# How does an antibody fit a SnoaL-like domain?

The binder covers a surface of strands and neighboring loops on a SnoaL-like domain from Micrococcaceae, where aromatic and aliphatic side chains lie among charged ones. It is an antibody Fv with heavy (HC) and light (LC) chains. All structures and binding outcomes here are predictions from modeled interfaces, not measurements.

Target sequence: MSVELPIAIQKAFDATNAGDSEAFVAAFAADGFINDWGRQLNGSAGIASWDQSDNIGKQASWEALSIETHGRGKYLVSIKTGGNGYNGVSPFVFTLAGDARDKIQSMVISAG

Starting antibody: VH: EVQLLESGGGLVQPGGSLRLSCAASGFTFLNDVMSWVRQAPGKGLEWVSAISWGRGLIYYADSVKGRFTISRDNSKNTLYLQMNSLRAEDTAVYYCAKTILLRQYWGQGTLVTVSS VL: DIQMTQSPSSLSASVGDRVTITCRASQSVSILVNWYQQKPGKAPKLLIYAAFFDASGVPSRFSGSGSGTDFTLTISSLQPEDFATYYCQQLNFGNGFTFGQGTKVEIK

A model of the two together, with the target as the first chain:
């Protein structure tokens, strides 16, 4: 049984699993960011850089194992990552942008 | 559920050594962080050391660097803390902690007393 | 190491009061802050994780907020069982898992 994801987050999953870097970056707000174990990657350029160094550039695959919700815009998703980079299960905390909640404002990846 | 049981505490003289163990059971994990946290009598919580499984990374608080060594044996689900060159200010209850999906689980603690 | 500075160190309040405890990180920790309650002789109990998320079984009067360097724990209506010491902790792994110095909450 698959985990149901908000459409903004599902777009990031679909882009990653399809190897579509343009779609991956487009899932984020233009002023959004990724924080990966303390490394801050800001804006579309920072997100694209992380995508190449740690995600689609490493042929990553993402599988959602669980989701926890806080309000309408904050989600903790347990993601199993595969590919040629880091493999394992990590917590990803997503904050969605704007009133429409149609873009990712931030994605924070933590150890443990 | 996750259960953590510390052992190895006791009374030791300054300059001595002790090895703490923490047996983990319940939810078994491949991508957690295990850590030691201490609390001196009447004082606040002080993080001591952490070790990741997934990226093989180890960190120490400045107060213990060079004297303490954290390790884990994943086949035994056991965390260790080797404490050398102990000082009176190392006297504390030492808690084992395990972080899974940002939630932290705690053991009951083991008392280490460093006194002449 | 990242220093976490809690305010206040202690406070006294009446049952029913709104209580706010703050934590400031010496550098950004994003949303990677947990809050704990500790009663004498007990291990700490998780209240809030990742700045916002409520731990299981925690009453709804507890809430967390903040990102970057400034974080807040709020108790919307203090109850007698909330008499305890509260700690924040940053979990930005590359900088350890440092704690604030604690806030003791006393009931008048």
């Amino acid at each position: 049984m698959s985990v149901e994801l908000p459409i903004a987050i599902q777009k990031a999953f679909d882009a990653t699993n399809a190897g579509d870097s343009e779609a991956f970056v487009a899932a984020f707000a233009a002023d959004g960011f990724i924080n990966d174990w303390g490394r801050q990657l800001n804006g579309s350029a920072g997100i694209a850089s992380w995508d190449q160094s740690d995600n689609i550039g490493k042929q990553a695959s993402w599988e959602a194992l669980s989701i926890e919700t806080h309000g309408r815009g904050k989600y903790l998703v347990s993601i199993k990552t595969g590919g040629n980079g880091y493999n394992g299960v990590s917590p990803f905390v997503f904050t969605l942008a704007g009133d429409a909640r149609d873009k990712i404002q931030s994605m924070v990846i933590s150890a443990g | 559920e996750v259960q953590l049981l510390e052992s190895g505490g006791g009374l030791v003289q300054p300059g001595g050594s002790l090895r703490l163990s923490c047996a983990a059971s319940g939810f078994t994990f491949l991508n957690d962080v295990m850590s030691w946290v201490r609390q001196a009598p009447g004082k606040g919580l002080e993080w001591v050391s952490a070790i990741s499984w997934g990226r093989g990374l180890i960190y120490y608080a400045d107060s213990v660097k060079g004297r303490f060594t954290i390790s884990r044996d994943n086949s035994k689900n056991t965390l260790y803390l080797q404490m050398n060159s102990l000082r009176a200010e190392d006297t504390a209850v030492y808690y084992c902690a395990k972080t899974i999906l940002l939630r932290q689980y705690w053991g009951q603690g083991t008392l280490v007393t460093v006194s002449s | 190491d990242i220093q976490m500075t809690q305010s206040p160190s202690s406070l006294s309040a009446s049952v029913g009061d709104r209580v706010t405890i703050t934590c400031r990180a010496s550098q950004s920790v994003s949303i990677l802050v947990n809050w704990y309650q500790q009663k004498p002789g007990k291990a700490p109990k998780l209240l809030i994780y990742a700045a916002f998320f409520d731990a299981s079984g925690v009453p709804s009067r507890f809430s967390g907020s903040g990102s970057g360097t400034d974080f807040t724990l709020t108790i919307s209506s203090l109850q007698p069982e909330d008499f305890a010491t509260y700690y924040c902790q940053q979990l930005n792994f590359g900088n350890g898992f440092t704690f604030g110095q604690g806030t003791k909450v006393e009931i008048k």

Numbering runs sequentially along each chain. Antibody residues carry HC or LC, and unmarked residues belong to the target. Each candidate is compared with the parent sequence, the best design so far.

## 1. What follows from HC asparagine 31 to arginine, HC leucine 101 to phenylalanine and LC phenylalanine 53 to tyrosine?

Predicted binding is greatly reduced. In the parent, HC Asn31 hydrogen-bonds to Tyr86, Ser90 and the Val89 backbone, HC Leu101 touches Ser78 and Pro91, and LC Phe53 lies against a patch including Leu76 and Val93. The candidate cannot be placed reliably, so its contacts offer no explanation.

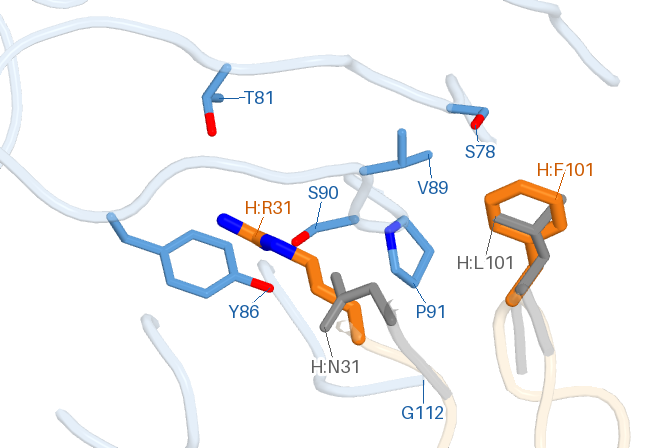
HC Arg31 and HC Phe101 are overlaid on the parent's pose near Tyr86, Val89 and Pro91, with old side chains gray, new ones orange and target residues blue. In every panel, a dashed line is a polar contact in that particular model; a bond that most other predictions lack is treated as absent in the text.

## 2. How do HC leucine 101 to glutamine and LC serine 30 to tryptophan fare?

The pair is expected to reduce affinity. HC Gln101 trades packing against Ser78 and Pro91 for a hydrogen bond to Ser78. LC Trp30 leaves Val108 for Phe33, Asn35, Gly38 and Gln40. The new contacts may not repay the lost nonpolar packing.

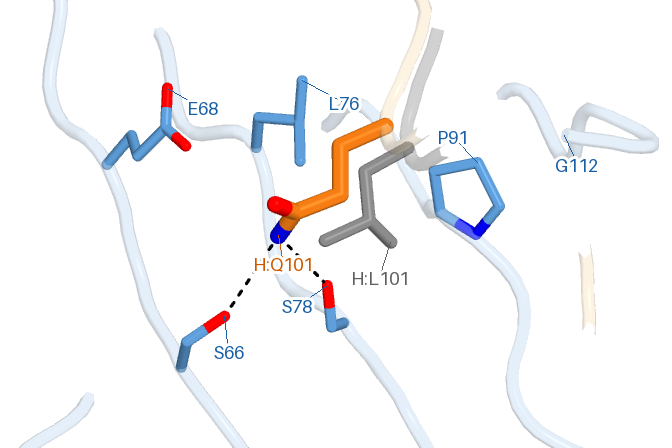
HC leucine 101 to glutamine is shown near Ser78 and Pro91.

## 3. What about HC leucine 57 to methionine, HC leucine 101 to phenylalanine and LC leucine 32 to phenylalanine?

This candidate badly underperforms in silico. HC Met57 keeps the Trp37 contact, HC Phe101 adds Val89 and a backbone hydrogen bond with Gly112, and LC Phe32 reaches Ser110 as well as Val108. LC Phe53 loses Lys74, but the contacts hardly explain so large a drop.

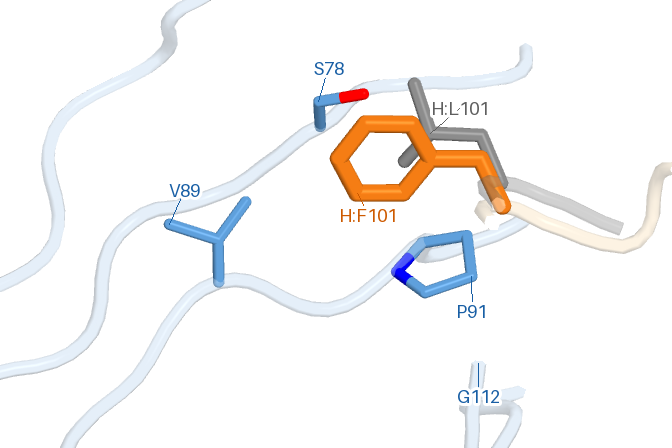
HC leucine 101 to phenylalanine appears beside Ser78, Val89 and Pro91.

## 4. What comes of HC glycine 54 to phenylalanine and LC phenylalanine 53 to valine?

They are predicted to diminish binding sharply. HC Phe54 rests on Tyr86, which glycine only grazed. LC Val53, however, holds none of the ring's contacts, and LC Tyr49 loses its hydrogen bond to Glu68. Valine is probably too short for this patch.

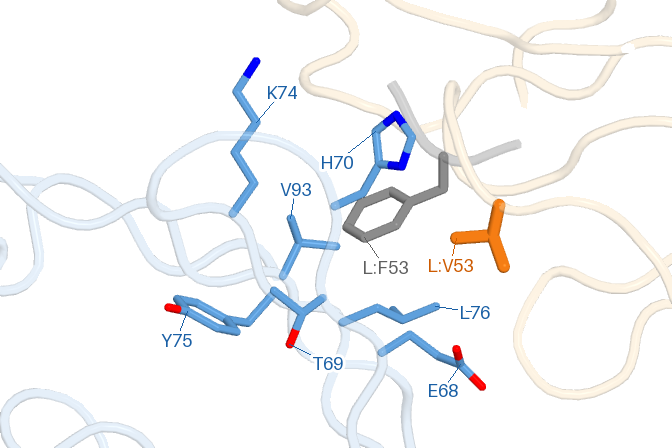
LC phenylalanine 53 to valine is drawn with His70, Lys74, Leu76 and Val93.

## 5. What does LC serine 30 to alanine do?

Predicted binding is improved, and this candidate becomes the parent sequence. LC Ala30, in the first light-chain binding loop, keeps the Val108 contact and adds Asn35. Serine's hydroxyl had no hydrogen bond to the target, so a small nonpolar side chain plausibly fits better.

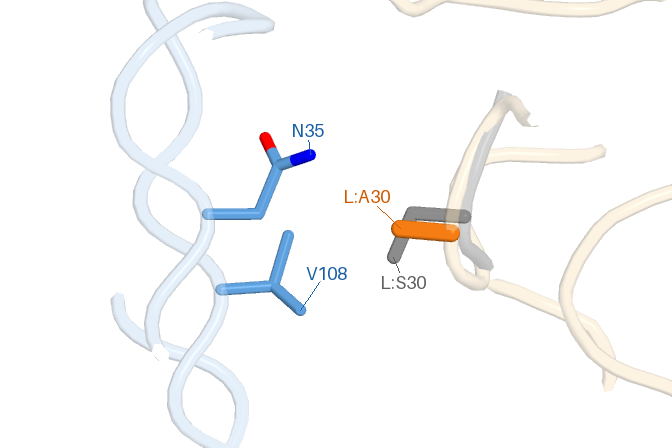
LC serine 30 to alanine is shown with Asn35 and Val108.

## 6. What happens with HC serine 52 to arginine, HC glycine 54 to phenylalanine and HC leucine 102 to arginine?

The candidate underperforms in silico. HC Arg52 and HC Phe54 turn glancing contacts into packing on Trp37 and Tyr86, respectively. HC Arg102 leaves Ser110 and Gly112 for Leu76, Ser78 and a salt bridge with Glu68. Meanwhile HC Asn31 loses hydrogen bonds and HC Val33 loses Ala111, which may outweigh the gains.

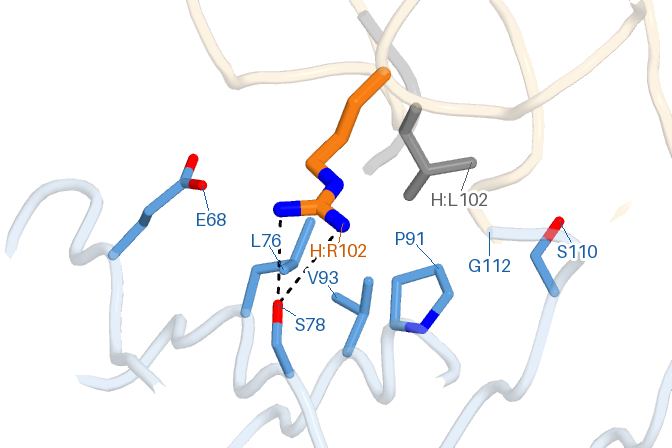
HC leucine 102 to arginine appears among Glu68, Leu76 and Ser78.

## 7. How do HC phenylalanine 29 to isoleucine, LC alanine 30 to histidine and LC tyrosine 49 to aspartate fare?

Together they are expected to reduce affinity severely. The original residues touch Val89, Asn35 with Val108, and Glu68 with Leu76, respectively. No dependable pose emerges, so repulsion between LC Asp49 and Glu68 is only a guess.

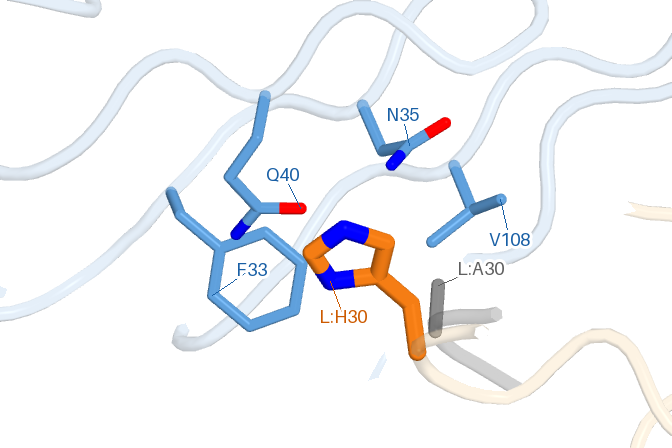
LC alanine 30 to histidine is overlaid on the parent's pose near Asn35 and Val108.

## 8. What about HC asparagine 31 to aspartate, HC valine 33 to isoleucine and LC asparagine 92 to glycine?

Predicted binding is reduced. HC Asp31 keeps Tyr86 but loses Val89, while HC Ile33 still touches Ala111. LC Gly92 gives up a hydrogen bond to the Gly38 backbone, and the salt bridge from HC Arg55 to Asp36 disappears. These polar losses may be responsible.

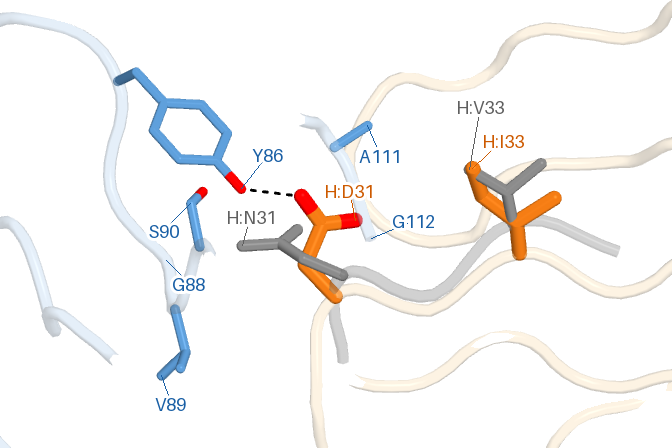
HC Asp31 and HC Ile33 are shown with Tyr86, Val89 and Ala111.

## 9. What does LC phenylalanine 53 to tyrosine do alone?

It is predicted to diminish binding greatly. LC Tyr53 hydrogen-bonds to the backbones of Glu68 and Thr69 but loses His70, Lys74, Tyr75, Leu76 and Val93. The added hydroxyl seems to pull the ring from its seat, and this mutation could account for candidate 1.

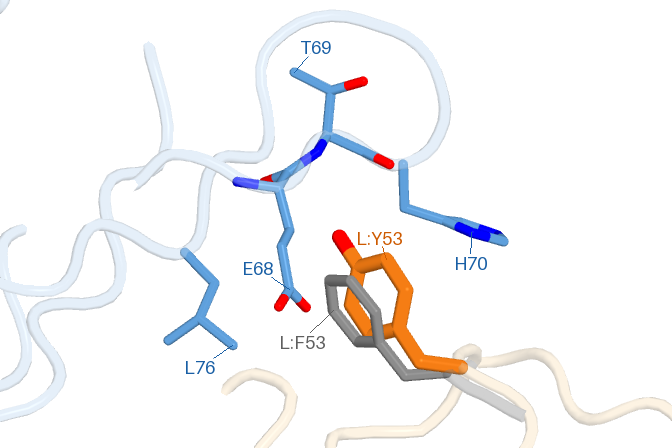
LC phenylalanine 53 to tyrosine appears near Glu68 and Thr69, with the parent overlaid on the new pose.

## 10. And LC alanine 30 to tryptophan?

Expected affinity falls steeply. As in candidate 2, LC Trp30 reaches Phe33, Asn35 and Gln40 but abandons Val108. The space beside Val108 probably suits only a small side chain.

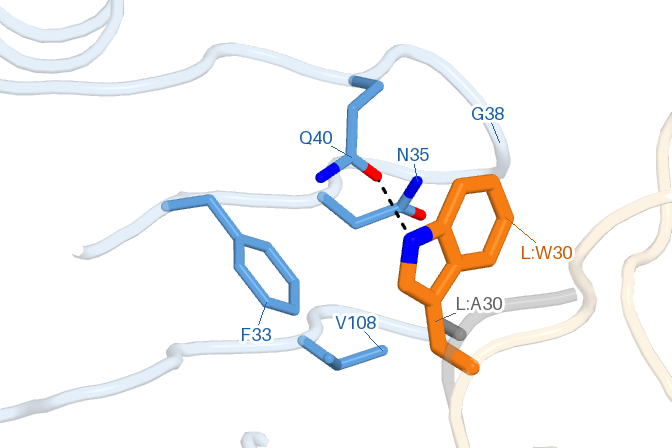
LC alanine 30 to tryptophan is drawn with Phe33, Asn35, Gln40 and Val108.

## 11. What follows from LC tyrosine 49 to arginine and LC glycine 94 to tyrosine?

The pair is predicted to boost binding, and both mutations enter the parent sequence. At a framework position, LC Arg49 replaces a hydrogen bond to Glu68 with a salt bridge, giving up Leu76. LC Tyr94 leans on Trp37, where glycine had no lasting contact. Charge pairing, aromatic packing or both could be helping.

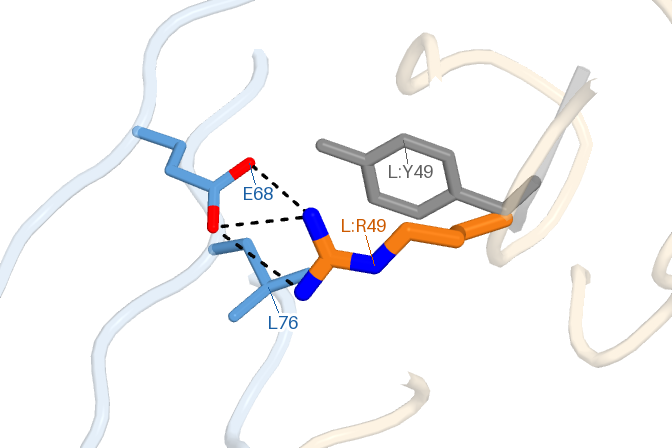
LC tyrosine 49 to arginine is shown with Glu68 and Leu76.

## 12. What comes of HC asparagine 31 to aspartate, HC valine 33 to isoleucine and LC tyrosine 94 to glycine?

They are expected to reduce affinity. HC Asp31 keeps Tyr86 and adds a hydrogen bond to the Val89 backbone, and HC Ile33 retains Ala111. LC Gly94 loses Trp37, a plausible cause, although both HC mutations also appear in candidate 8.

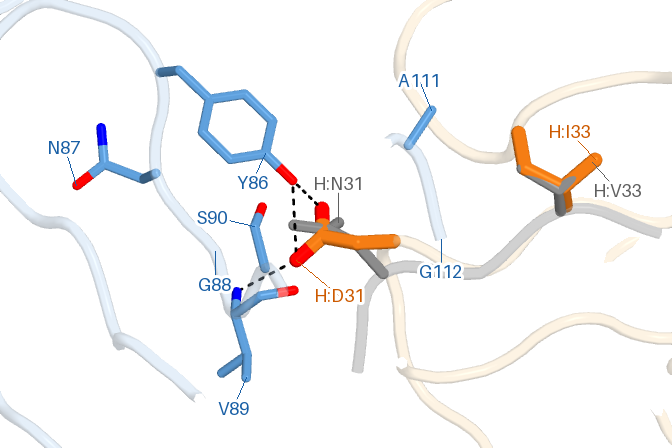
HC Asp31 and HC Ile33 appear near Tyr86, Val89 and Ala111.

## 13. How do HC arginine 55 to phenylalanine and LC phenylalanine 53 to glutamine fare?

Predicted binding is drastically reduced. HC Phe55 still touches Trp37 and Tyr86 but cannot pair with Asp36. LC Gln53 loses the ring's whole patch, and HC Arg103 loses its salt bridge with Glu68. Either mutation could be costly.

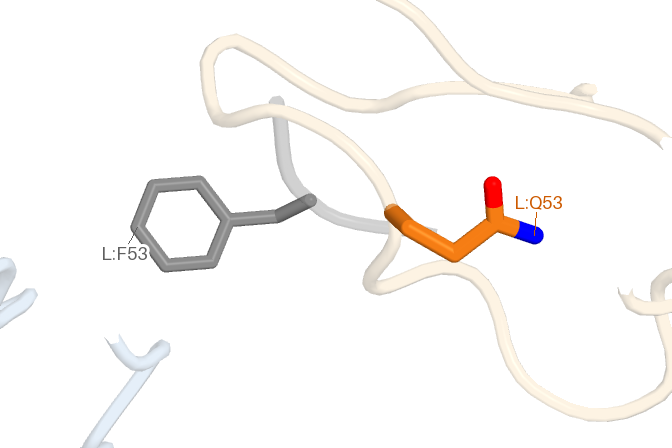
LC phenylalanine 53 to glutamine is shown with the parent overlaid on the new pose and no target residue close enough to draw.

## 14. What does LC leucine 32 to tyrosine do?

It underperforms heavily in silico. LC Tyr32 keeps Val108 and Ser110, adds Ile109, and hydrogen-bonds to the Ile109 and Ser110 backbones. These contacts do not explain the result. With phenylalanine here in candidate 3, it suggests that a ring fits poorly against this strand.

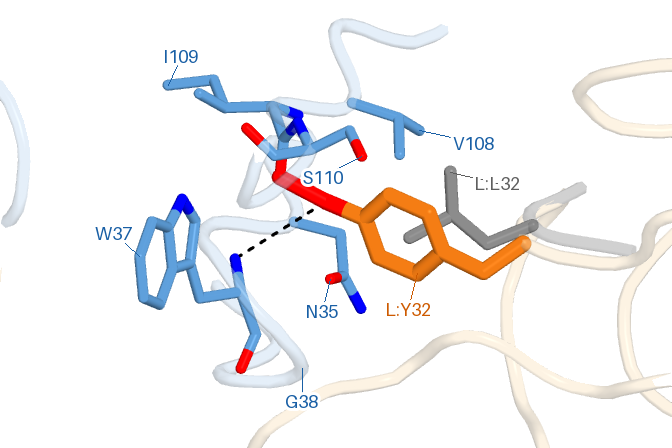
LC leucine 32 to tyrosine is drawn beside Val108, Ile109 and Ser110.

## 15. What about HC tryptophan 53 to glutamine, HC leucine 102 to lysine and LC asparagine 95 to serine?

The combination is expected to enhance affinity and becomes the parent sequence. HC position 53 and LC position 95 have no stable target contact before or after. HC Lys102 leaves Leu76, Pro91, Ser110 and Gly112 to lie against Glu68, while HC Arg103 loses its salt bridge there. HC Val33 and LC Phe93 gain contacts with Trp37, the latter a backbone hydrogen bond. A closer fit around Trp37 may help, but no mutation can be singled out.

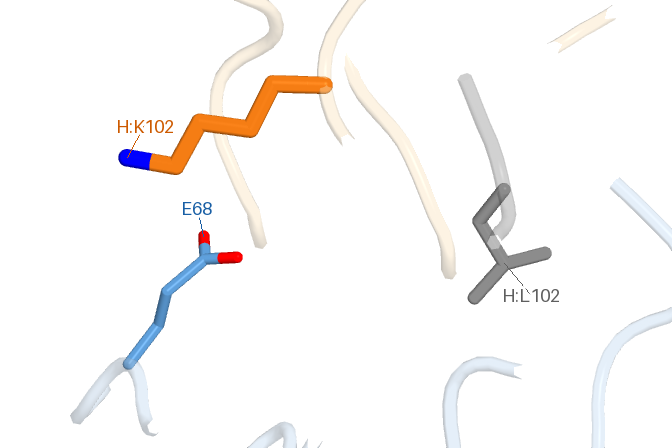
HC leucine 102 to lysine appears near Glu68, with the parent overlaid on the new pose.

## 16. What happens with HC leucine 30 to serine, HC asparagine 31 to aspartate and LC arginine 49 to tyrosine?

This set is predicted to diminish binding. HC Ser30 loses a faint Gly88 contact, and HC Asp31 leaves Val89 to brush Tyr86 and Asn87. LC Tyr49 exchanges the Glu68 salt bridge for packing on Leu76, Pro91 and Gly112. HC Lys102 takes over the bridge, so the loss may instead reflect LC Phe53 slipping from Lys74 and Tyr75.

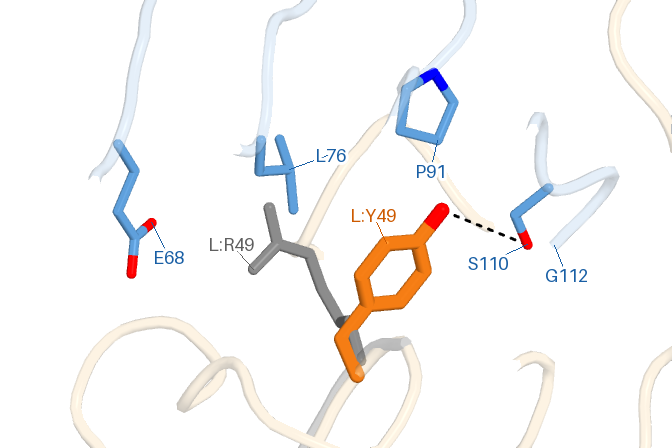
LC arginine 49 to tyrosine is shown with Glu68, Leu76 and Pro91.

## 17. What comes of HC asparagine 31 to methionine, HC threonine 99 to asparagine and HC leucine 101 to phenylalanine?

Predicted binding is essentially unchanged, and the parent sequence stays. HC Met31 loosens the Val89 contact, HC Asn99 adds a hydrogen bond to the Gly112 backbone, and HC Phe101 settles on Leu65 and Ser78, where leucine made little contact. Gains and losses may cancel.

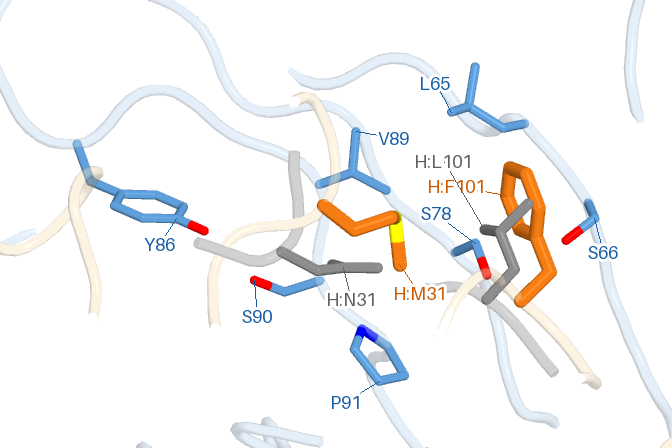
HC Met31 and HC Phe101 are drawn with Leu65, Ser78 and Val89.

## Which design comes out best?

Candidate 15 does, with a confidently modeled interface and far better predicted binding than the start. It carries HC Gln53, HC Lys102, LC Ala30, LC Arg49, LC Tyr94 and LC Ser95.

Final antibody: VH: EVQLLESGGGLVQPGGSLRLSCAASGFTFLNDVMSWVRQAPGKGLEWVSAISQGRGLIYYADSVKGRFTISRDNSKNTLYLQMNSLRAEDTAVYYCAKTILKRQYWGQGTLVTVSS VL: DIQMTQSPSSLSASVGDRVTITCRASQSVAILVNWYQQKPGKAPKLLIRAAFFDASGVPSRFSGSGSGTDFTLTISSLQPEDFATYYCQQLNFYSGFTFGQGTKVEIK

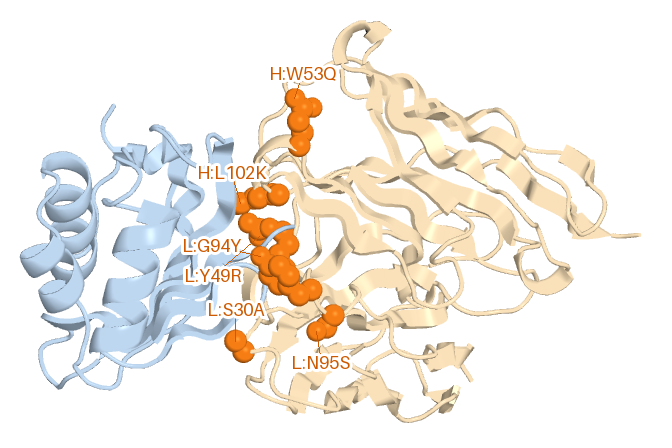
The final complex shows the target in pale blue, the antibody in pale orange and the changed side chains as orange spheres.

## What does this target want from a binder?

The predictions favor phenylalanine at LC 53, against His70, Lys74, Tyr75, Leu76 and Val93. Around Val108 they favor aliphatic side chains: alanine at LC 30, isoleucine at LC 31 and leucine at LC 32. Trp37 is another hub, met by HC Val33, HC Leu57 and the rings of LC Phe93 and LC Tyr94. Positive partners appear to suit the target's acids, with HC Arg55 at Asp36 and LC Arg49 at Glu68, though neither is tested alone.

The predictions disfavor replacing LC Phe53, even with tyrosine, and placing bulky rings at LC 30 or LC 32. Aspartate at HC 31 is also suspect, although it never appears alone. Extra hydrogen bonds do not by themselves improve predicted binding, especially when they displace existing packing.